Substitutions in a nanobody directed at a bacterial carrier domain-containing protein

The target is a bacterial carrier domain-containing protein, taken as this sequence: MSADPTLVAGGNLGEVVRQIVADVLMVPVARVQPTTELVMELGAESIDFLDVVFRLEQALGKKIPLSRWGDFVKERLAGQDLASGITTDIVREFAEHEAAVP

The starting nanobody, numbered sequentially like the target, is: QVQLVESGGGLVQTGGSLRLSCAASGRTFHLYAMGWFRQAPGKEREFVSSISSSGGDTFYANSVKGRFTISRDNAKNTVYLQMNSLKAEDTAVYYCAAAFFPFLATDSASAYDYWGQGTQVTVSS

Folding the sequences together gives this model.
Amino acid sequence: MSADPTLVAGGNLGEVVRQIVADVLMVPVARVQPTTELVMELGAESIDFLDVVFRLEQALGKKIPLSRWGDFVKERLAGQDLASGITTDIVREFAEHEAAVP
Amino acid sequence: QVQLVESGGGLVQTGGSLRLSCAASGRTFHLYAMGWFRQAPGKEREFVSSISSSGGDTFYANSVKGRFTISRDNAKNTVYLQMNSLKAEDTAVYYCAAAFFPFLATDSASAYDYWGQGTQVTVSS
């Protein structure tokens, strides 16, 4: 990834997430928009999110406990069907959170 | 919301069998790992069994291994618990639970996101 602070401050990490999601789900990156529902619109299954987290580990150069992903999603989507509520932005928000912590 | 409704509970004698069913709402069932928990009066809710979203991996509490079998039918949005060789200590309210993240669908109730209202199983001697 670029060392440009403006790209790291959300823009670049957002594009990294879009590309990761596109690669994991085998769809064109143009189909991966911020509000795209990854399960309901792109057919993601829970195991695909393990692959997403693994690729985020590689992109960020750090270990990411899977429990942190689960907890993050549950907190952001409390009261909603988790499968239908996960959007590209939720993944981007998680990636930004993980980039900011040890 | 994912809604879960258990059925199939009842009164049965020691050594008998029951089959519990859990019907799930919506089109997302196939994406969830499913679990069965039980709670006897005055005790904490305890893990019984779980099954991965695909049905490929099953897990059992030691107290039920060899007697209980978990299964699922994703086309019918249903998970089952076949309970054989029932014992008095199996008496409890049985709860169905769903977890979206299968790597968290272990023997901990905190890993499960949605719960049914429960069905009573009573095993008499």

All statements about binding rest on assessments of predicted interfaces, so structures and outcomes alike are computed, not measured.

1. L31A, in CDR1, leaves the binder's predicted hold on the target tighter than in the starting design. The leucine rests against target A83, whereas the alanine only grazes A83 and V39. Around it, binder T28 and H30 now reach target M40 and binder F100 reaches target V39, although binder Q1 loses its hydrogen bond to the backbone of target G79. The smaller side chain may let its neighbours settle closer. This variant becomes the incumbent, the design on which the next step builds.

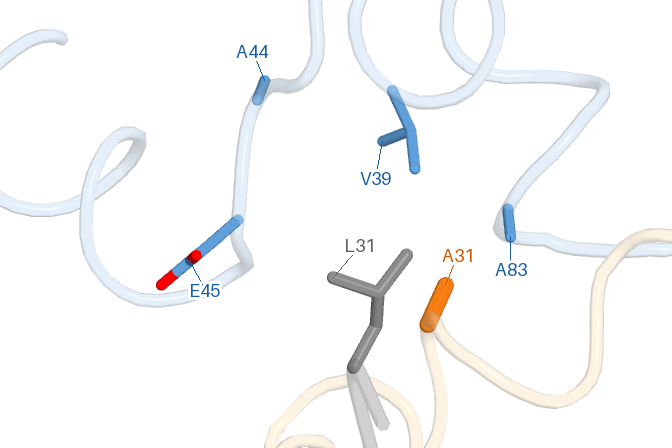
L31A near target V39, A44, E45 and A83, with the old side chain gray, the new one orange and target residues blue. Throughout, dashed lines are the polar contacts of just the one model drawn; only those that persist from model to model count as bonds in the text.

2. What F100W and D113N do together, both in CDR3, is reduce predicted binding. F100 lies against target V39, S46, F49, L82, A83 and I86, and its backbone hydrogen-bonds to S46; tryptophan retains only V39, F49 and I86. N113 still meets target L82 but lacks the charge for the aspartate's salt bridge to target K74. Either loss could be responsible, and a contact gained between binder P102 and target S46 does not compensate. The incumbent stays.

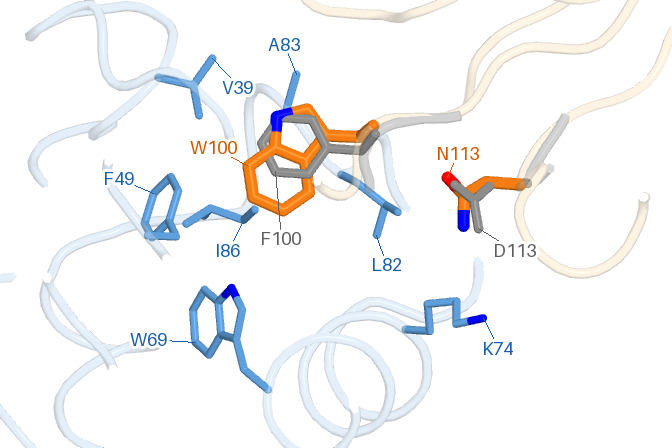
F100W and D113N among target residues including V39, F49, K74, L82 and I86.

3. If the binder takes on F103L and Y114F in CDR3, its engagement with the target is predicted to be greatly impaired. L103 keeps target I47, L50 and L66 but gives up S46. F114 lacks the hydroxyl with which tyrosine can hydrogen-bond to the backbone of target Q80 and L82, and makes no lasting contact. Binder F100 and D113 also lose their packing against target S46 and L82, respectively. The missing hydroxyl is a plausible cause, though it is not isolated, and neither substitution is kept.

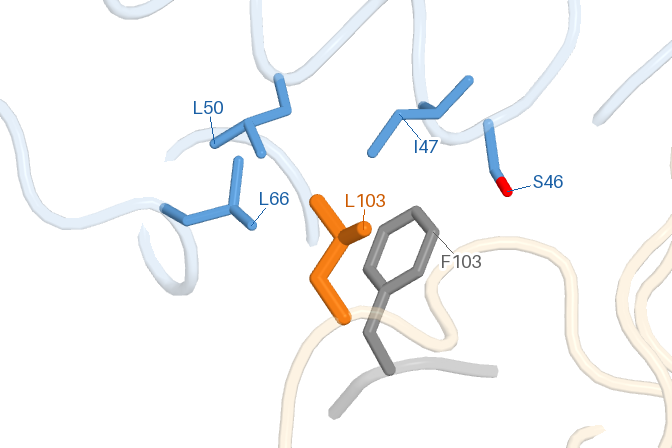
F103L beside target S46, I47, L50 and L66.

4. For the variant with R27F in CDR1 and F103L in CDR3, the modelled interface binds far worse. R27 forms a salt bridge with target E37 and leans on M40; phenylalanine instead lies against target D81. Binder T28 and H30 lose packing too, and L103 reaches only target I47 and L50. F103L is shared with the previous step, which casts suspicion on it, but the lost charge pair may matter as much. The incumbent is retained.

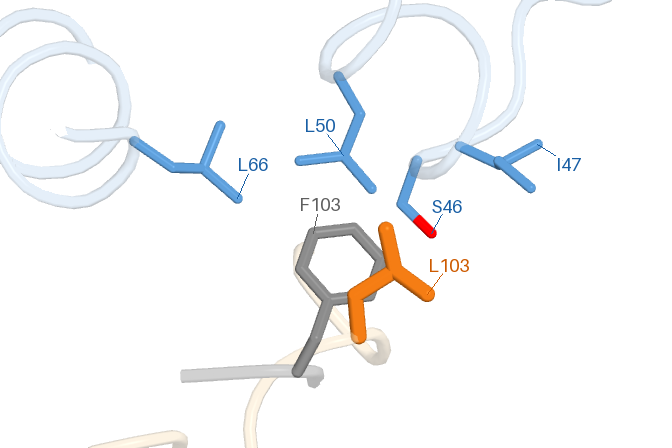
The F103L substitution of this step, with target S46, I47, L50 and L66.

5. The complex between the target and the F100N variant is predicted to bind far less tightly than that of the incumbent. The variant cannot be placed reliably on the target, so its contacts are unknown. The phenyl ring occupies a largely nonpolar patch that includes target V39, F49, L82 and I86, which a small polar amide is presumably unable to cover. F100 stays.

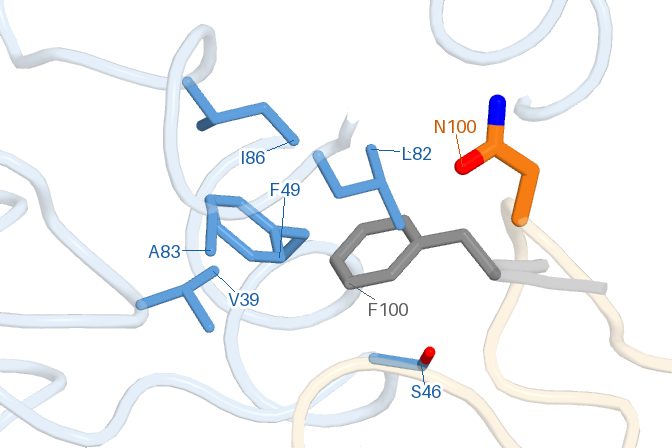
F100N with target V39, S46, F49, L82, A83 and I86.

6. F101V and D113W, both in CDR3, leave the computed hold on the target much looser. No dependable binding arrangement emerges. In the incumbent, F101 spans the helical target residues W69, G70, V73 and K74, while D113 pairs with K74. Valine has less reach and tryptophan is bulky and uncharged, so either could undermine this part of the interface. Both are discarded.

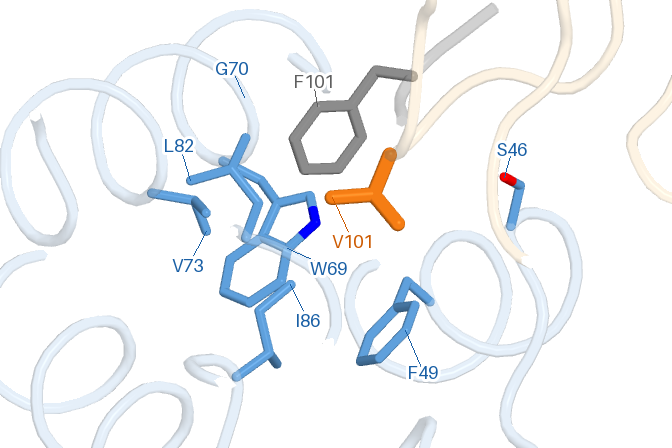
F101V among target residues including W69, G70, V73 and I86.

7. The joint effect of H30R in CDR1 and P102T in CDR3 is to boost predicted binding. Proline only brushes target S46, whereas threonine, which brings a backbone NH and a hydroxyl, hydrogen-bonds to it through both backbone and side chain. R30 touches target M40 more lightly than histidine does. Binder V2 gains contact with target D81, while binder F100 and F103 lose target F49 and L66, respectively. The new hydrogen bonds offer a likely explanation, but the two substitutions are not separated. Both enter the incumbent.

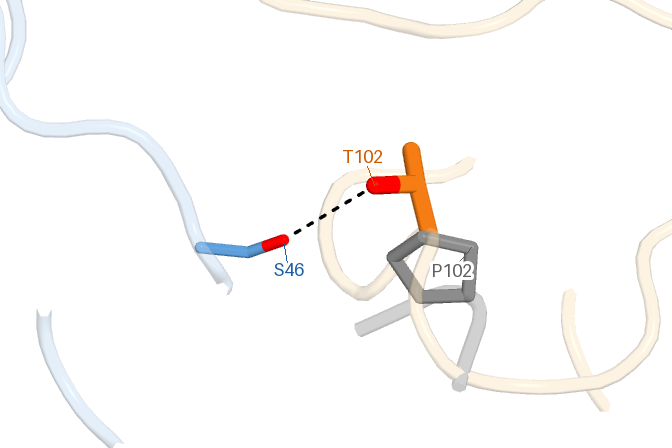
P102T next to target S46.

8. With S53T in CDR2 and A105S in CDR3, the binder's engagement is expected to be enhanced. Neither position contacts the target consistently, before or after, so direct contacts do not explain the gain. Binder F100 picks up target A83 and binder F103 picks up target I47, which may reflect an indirect adjustment of CDR3. The pair is carried forward.

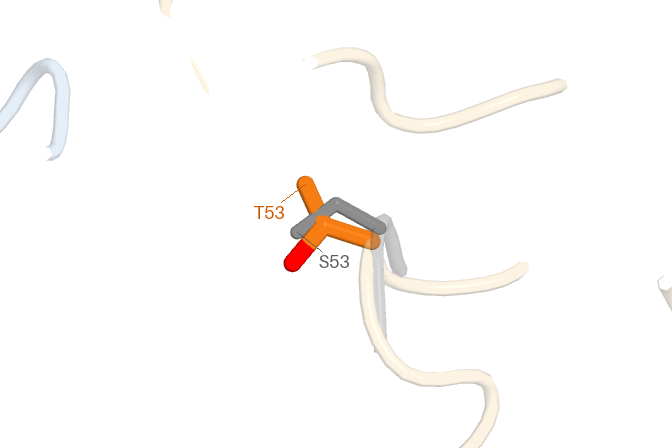
S53T, with no target residue near enough to be drawn.

9. For the F100E and Y114T variant, the predicted interface binds far worse. Glutamate gives up the ring's nonpolar contacts and merely skims target S46, while threonine loses the hydrogen bonds to the backbone of target Q80 and L82. The binder also sits differently on the target. A charge facing a hydrophobic patch and a shortened hydrogen-bond donor could each contribute. The incumbent stands.

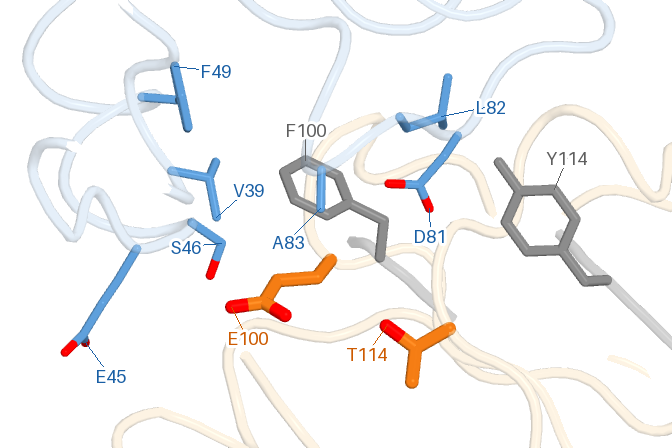
F100E and Y114T with target residues including V39, S46, F49, L82 and A83.

10. With R27K and T28W in CDR1, the complex is computed to bind much less tightly than the incumbent's. Its geometry is too uncertain to assign contacts. In the incumbent, R27 pairs with target E37, and T28 fits against target M40, D81 and A83 while hydrogen-bonding to D81. Lysine preserves the charge, so crowding by tryptophan seems the likelier cause, although neither is tested alone. Neither is adopted.

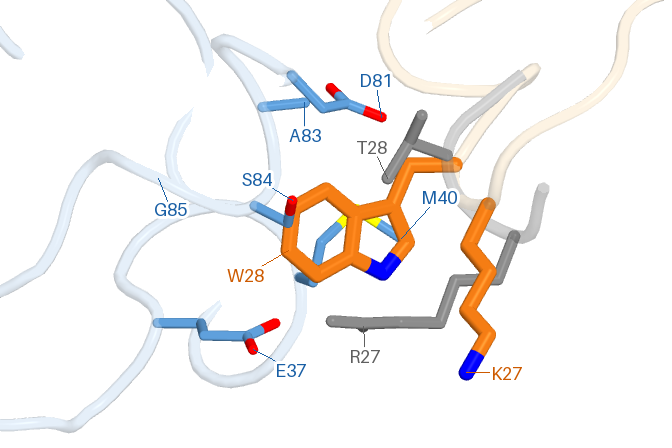
T28W and R27K laid onto the earlier design's pose, near target E37, M40, D81 and A83.

11. A31L and Y32R, in CDR1, leave the predicted hold far looser. The variant finds no convincing position on the target. A31 makes only glancing contacts, but Y32 hydrogen-bonds to target D81 and the backbone of L82 and A83, and rests on A83. Arginine could in principle pair with D81, yet probably cannot reproduce this geometry; the returning leucine may add to the cost. The incumbent is unchanged.

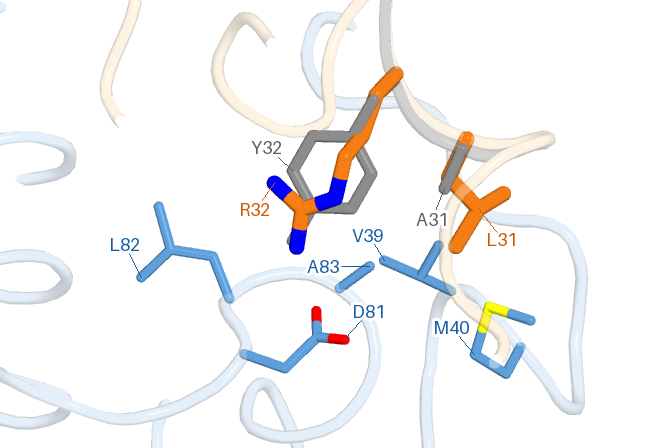
A31L and Y32R laid onto the earlier design's pose, with target V39, M40, D81, L82 and A83.

12. What A31L and T102P do, in restoring two starting residues, is sharply reduce predicted binding. Proline lies against target S46 without threonine's hydrogen bonds. Leucine meets target A83 again, while binder R27 loses its salt bridge to target E37, and binder T28 and R30 lose, respectively, packing and a hydrogen bond with target M40. Extra packing by binder F100, F101 and Y114 does not make up the difference. The pattern agrees with steps 1 and 7, suggesting that leucine props CDR1 away and that the bonds to S46 matter. A31 and T102 remain.

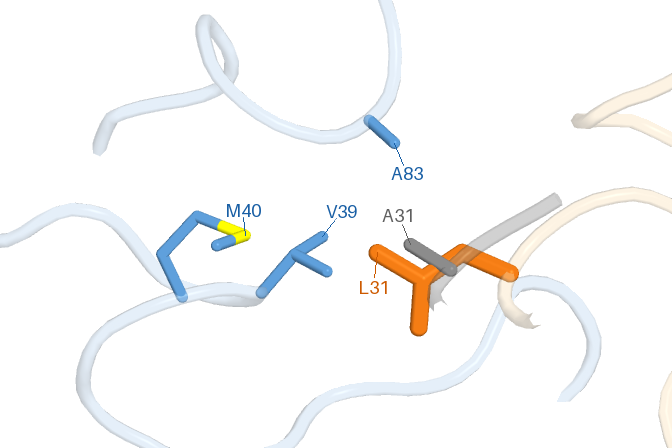
A31L beside target V39, M40 and A83.

13. If the binder takes on Y114V alone, its modelled engagement is severely impaired. Short and nonpolar, valine cannot replace the hydrogen bonds to the backbone of target Q80 and L82, and has no persistent contact of its own. A new bond from the backbone of binder V2 to target D81 does not offset this. The cost can here be assigned to position 114, and tyrosine is kept.

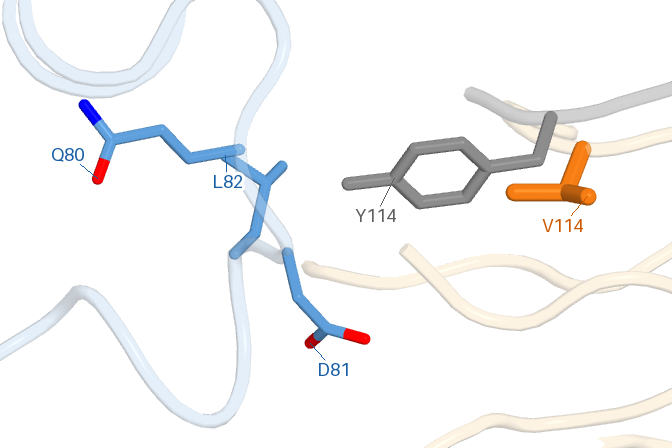
Y114V with target Q80, D81 and L82.

14. For the Y114Q variant, the interface is predicted to bind far worse. No trustworthy placement results. Glutamine can donate hydrogen bonds, but it is shorter and more flexible than tyrosine, so reaching the backbone of target Q80 and L82 appears to take more than polarity. The incumbent stays.

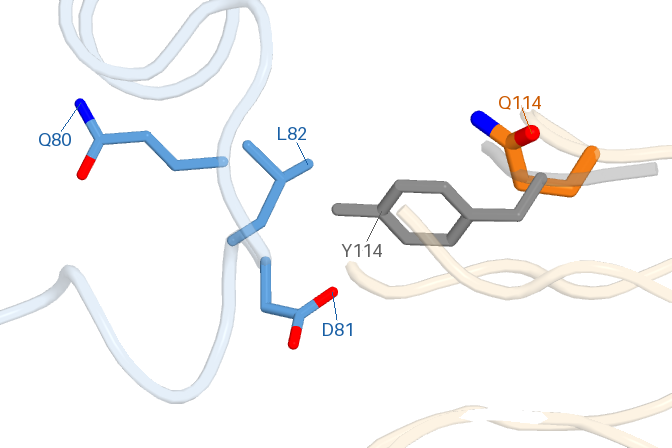
Y114Q near target Q80, D81 and L82.

15. The complex with the Y32E variant is expected to bind far less tightly than the incumbent's. Its contacts cannot be read with confidence. Glutamate removes the ring and hydroxyl that engage target D81, L82 and A83, and would bring a negative charge near D81, where repulsion is plausible. Y32 is retained.

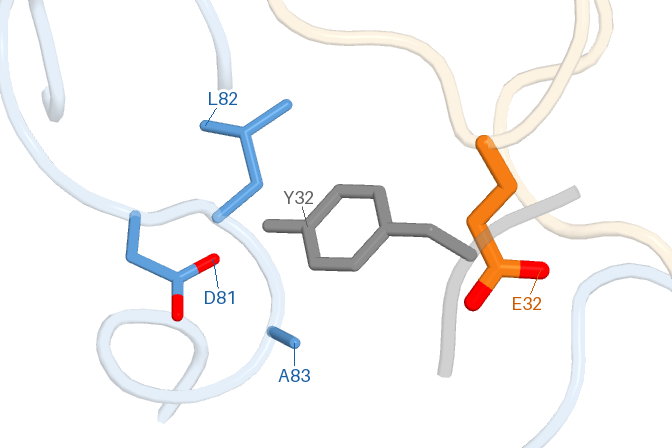
Y32E beside target D81, L82 and A83.

16. Y114L leaves the binder's predicted hold much looser than the incumbent's. The binding geometry is again unresolved. Leucine offers hydrophobic bulk but no side-chain donor for the backbone of target Q80 and L82. Taken with the other replacements here, this suggests a need for a hydroxyl held at the end of a rigid ring. The substitution is dropped.

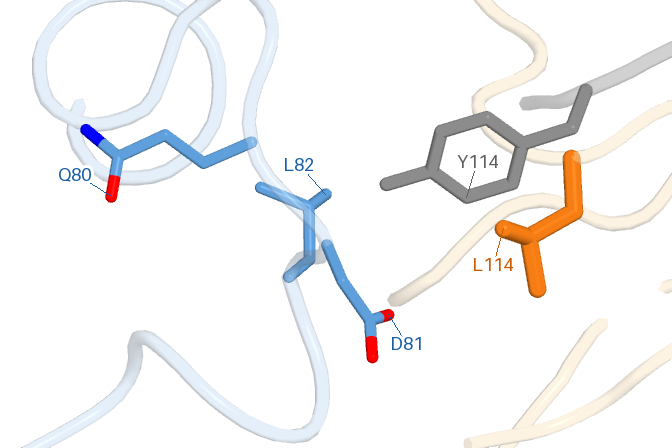
Y114L alongside target Q80, D81 and L82.

17. The net effect of D57S in CDR2 and S110D in CDR3 is to leave predicted binding about as it was. Position 57 has no stable target contact with either side chain, and neither does S110. D110 comes just within reach of target K74 without forming a salt bridge, which may be why the added charge brings no clear benefit. The incumbent is not replaced.

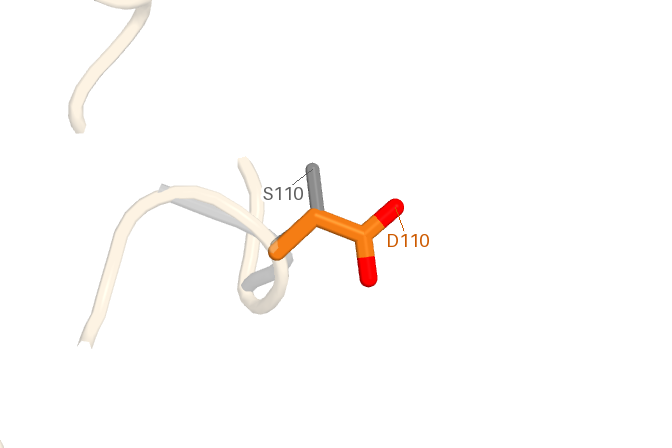
S110D, with no target residue close enough to appear.

The best design is the incumbent from step 8, which carries H30R, L31A, S53T, P102T and A105S. It is predicted to bind far better than the starting nanobody, through a confidently modelled interface.

Its sequence is: QVQLVESGGGLVQTGGSLRLSCAASGRTFRAYAMGWFRQAPGKEREFVSSISTSGGDTFYANSVKGRFTISRDNAKNTVYLQMNSLKAEDTAVYYCAAAFFTFLSTDSASAYDYWGQGTQVTVSS

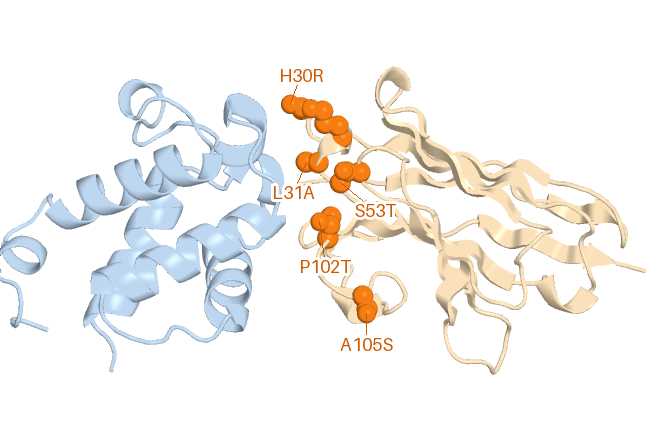
The whole final complex, with the target pale blue, the binder pale orange and the side chains that differ from the start as orange spheres.

The predictions favor a binder that engages target Q80 to A83 with tyrosines at binder positions 32 and 114, and covers the nonpolar patch around target V39, L82 and I86 with phenylalanine at 100. These positions have the firmest support, since single substitutions at each are very costly. Acidic or basic replacements at 32, polar or larger ones at 100, and every alternative tried at 114 all appear in poorer variants.

The predictions also favor a small residue at binder position 31, alanine over leucine. On the weaker evidence of paired substitutions, they favor threonine over proline at 102 for hydrogen bonding to target S46, a compact threonine over tryptophan at 28, and phenylalanines over smaller aliphatic residues at 101 and 103. The same kind of evidence supports keeping the salt bridges from binder R27 to target E37 and from binder D113 to target K74. R30, T53 and S105 accompany predicted gains without individual proof, while binder positions 57 and 110 appear to tolerate the changes tried.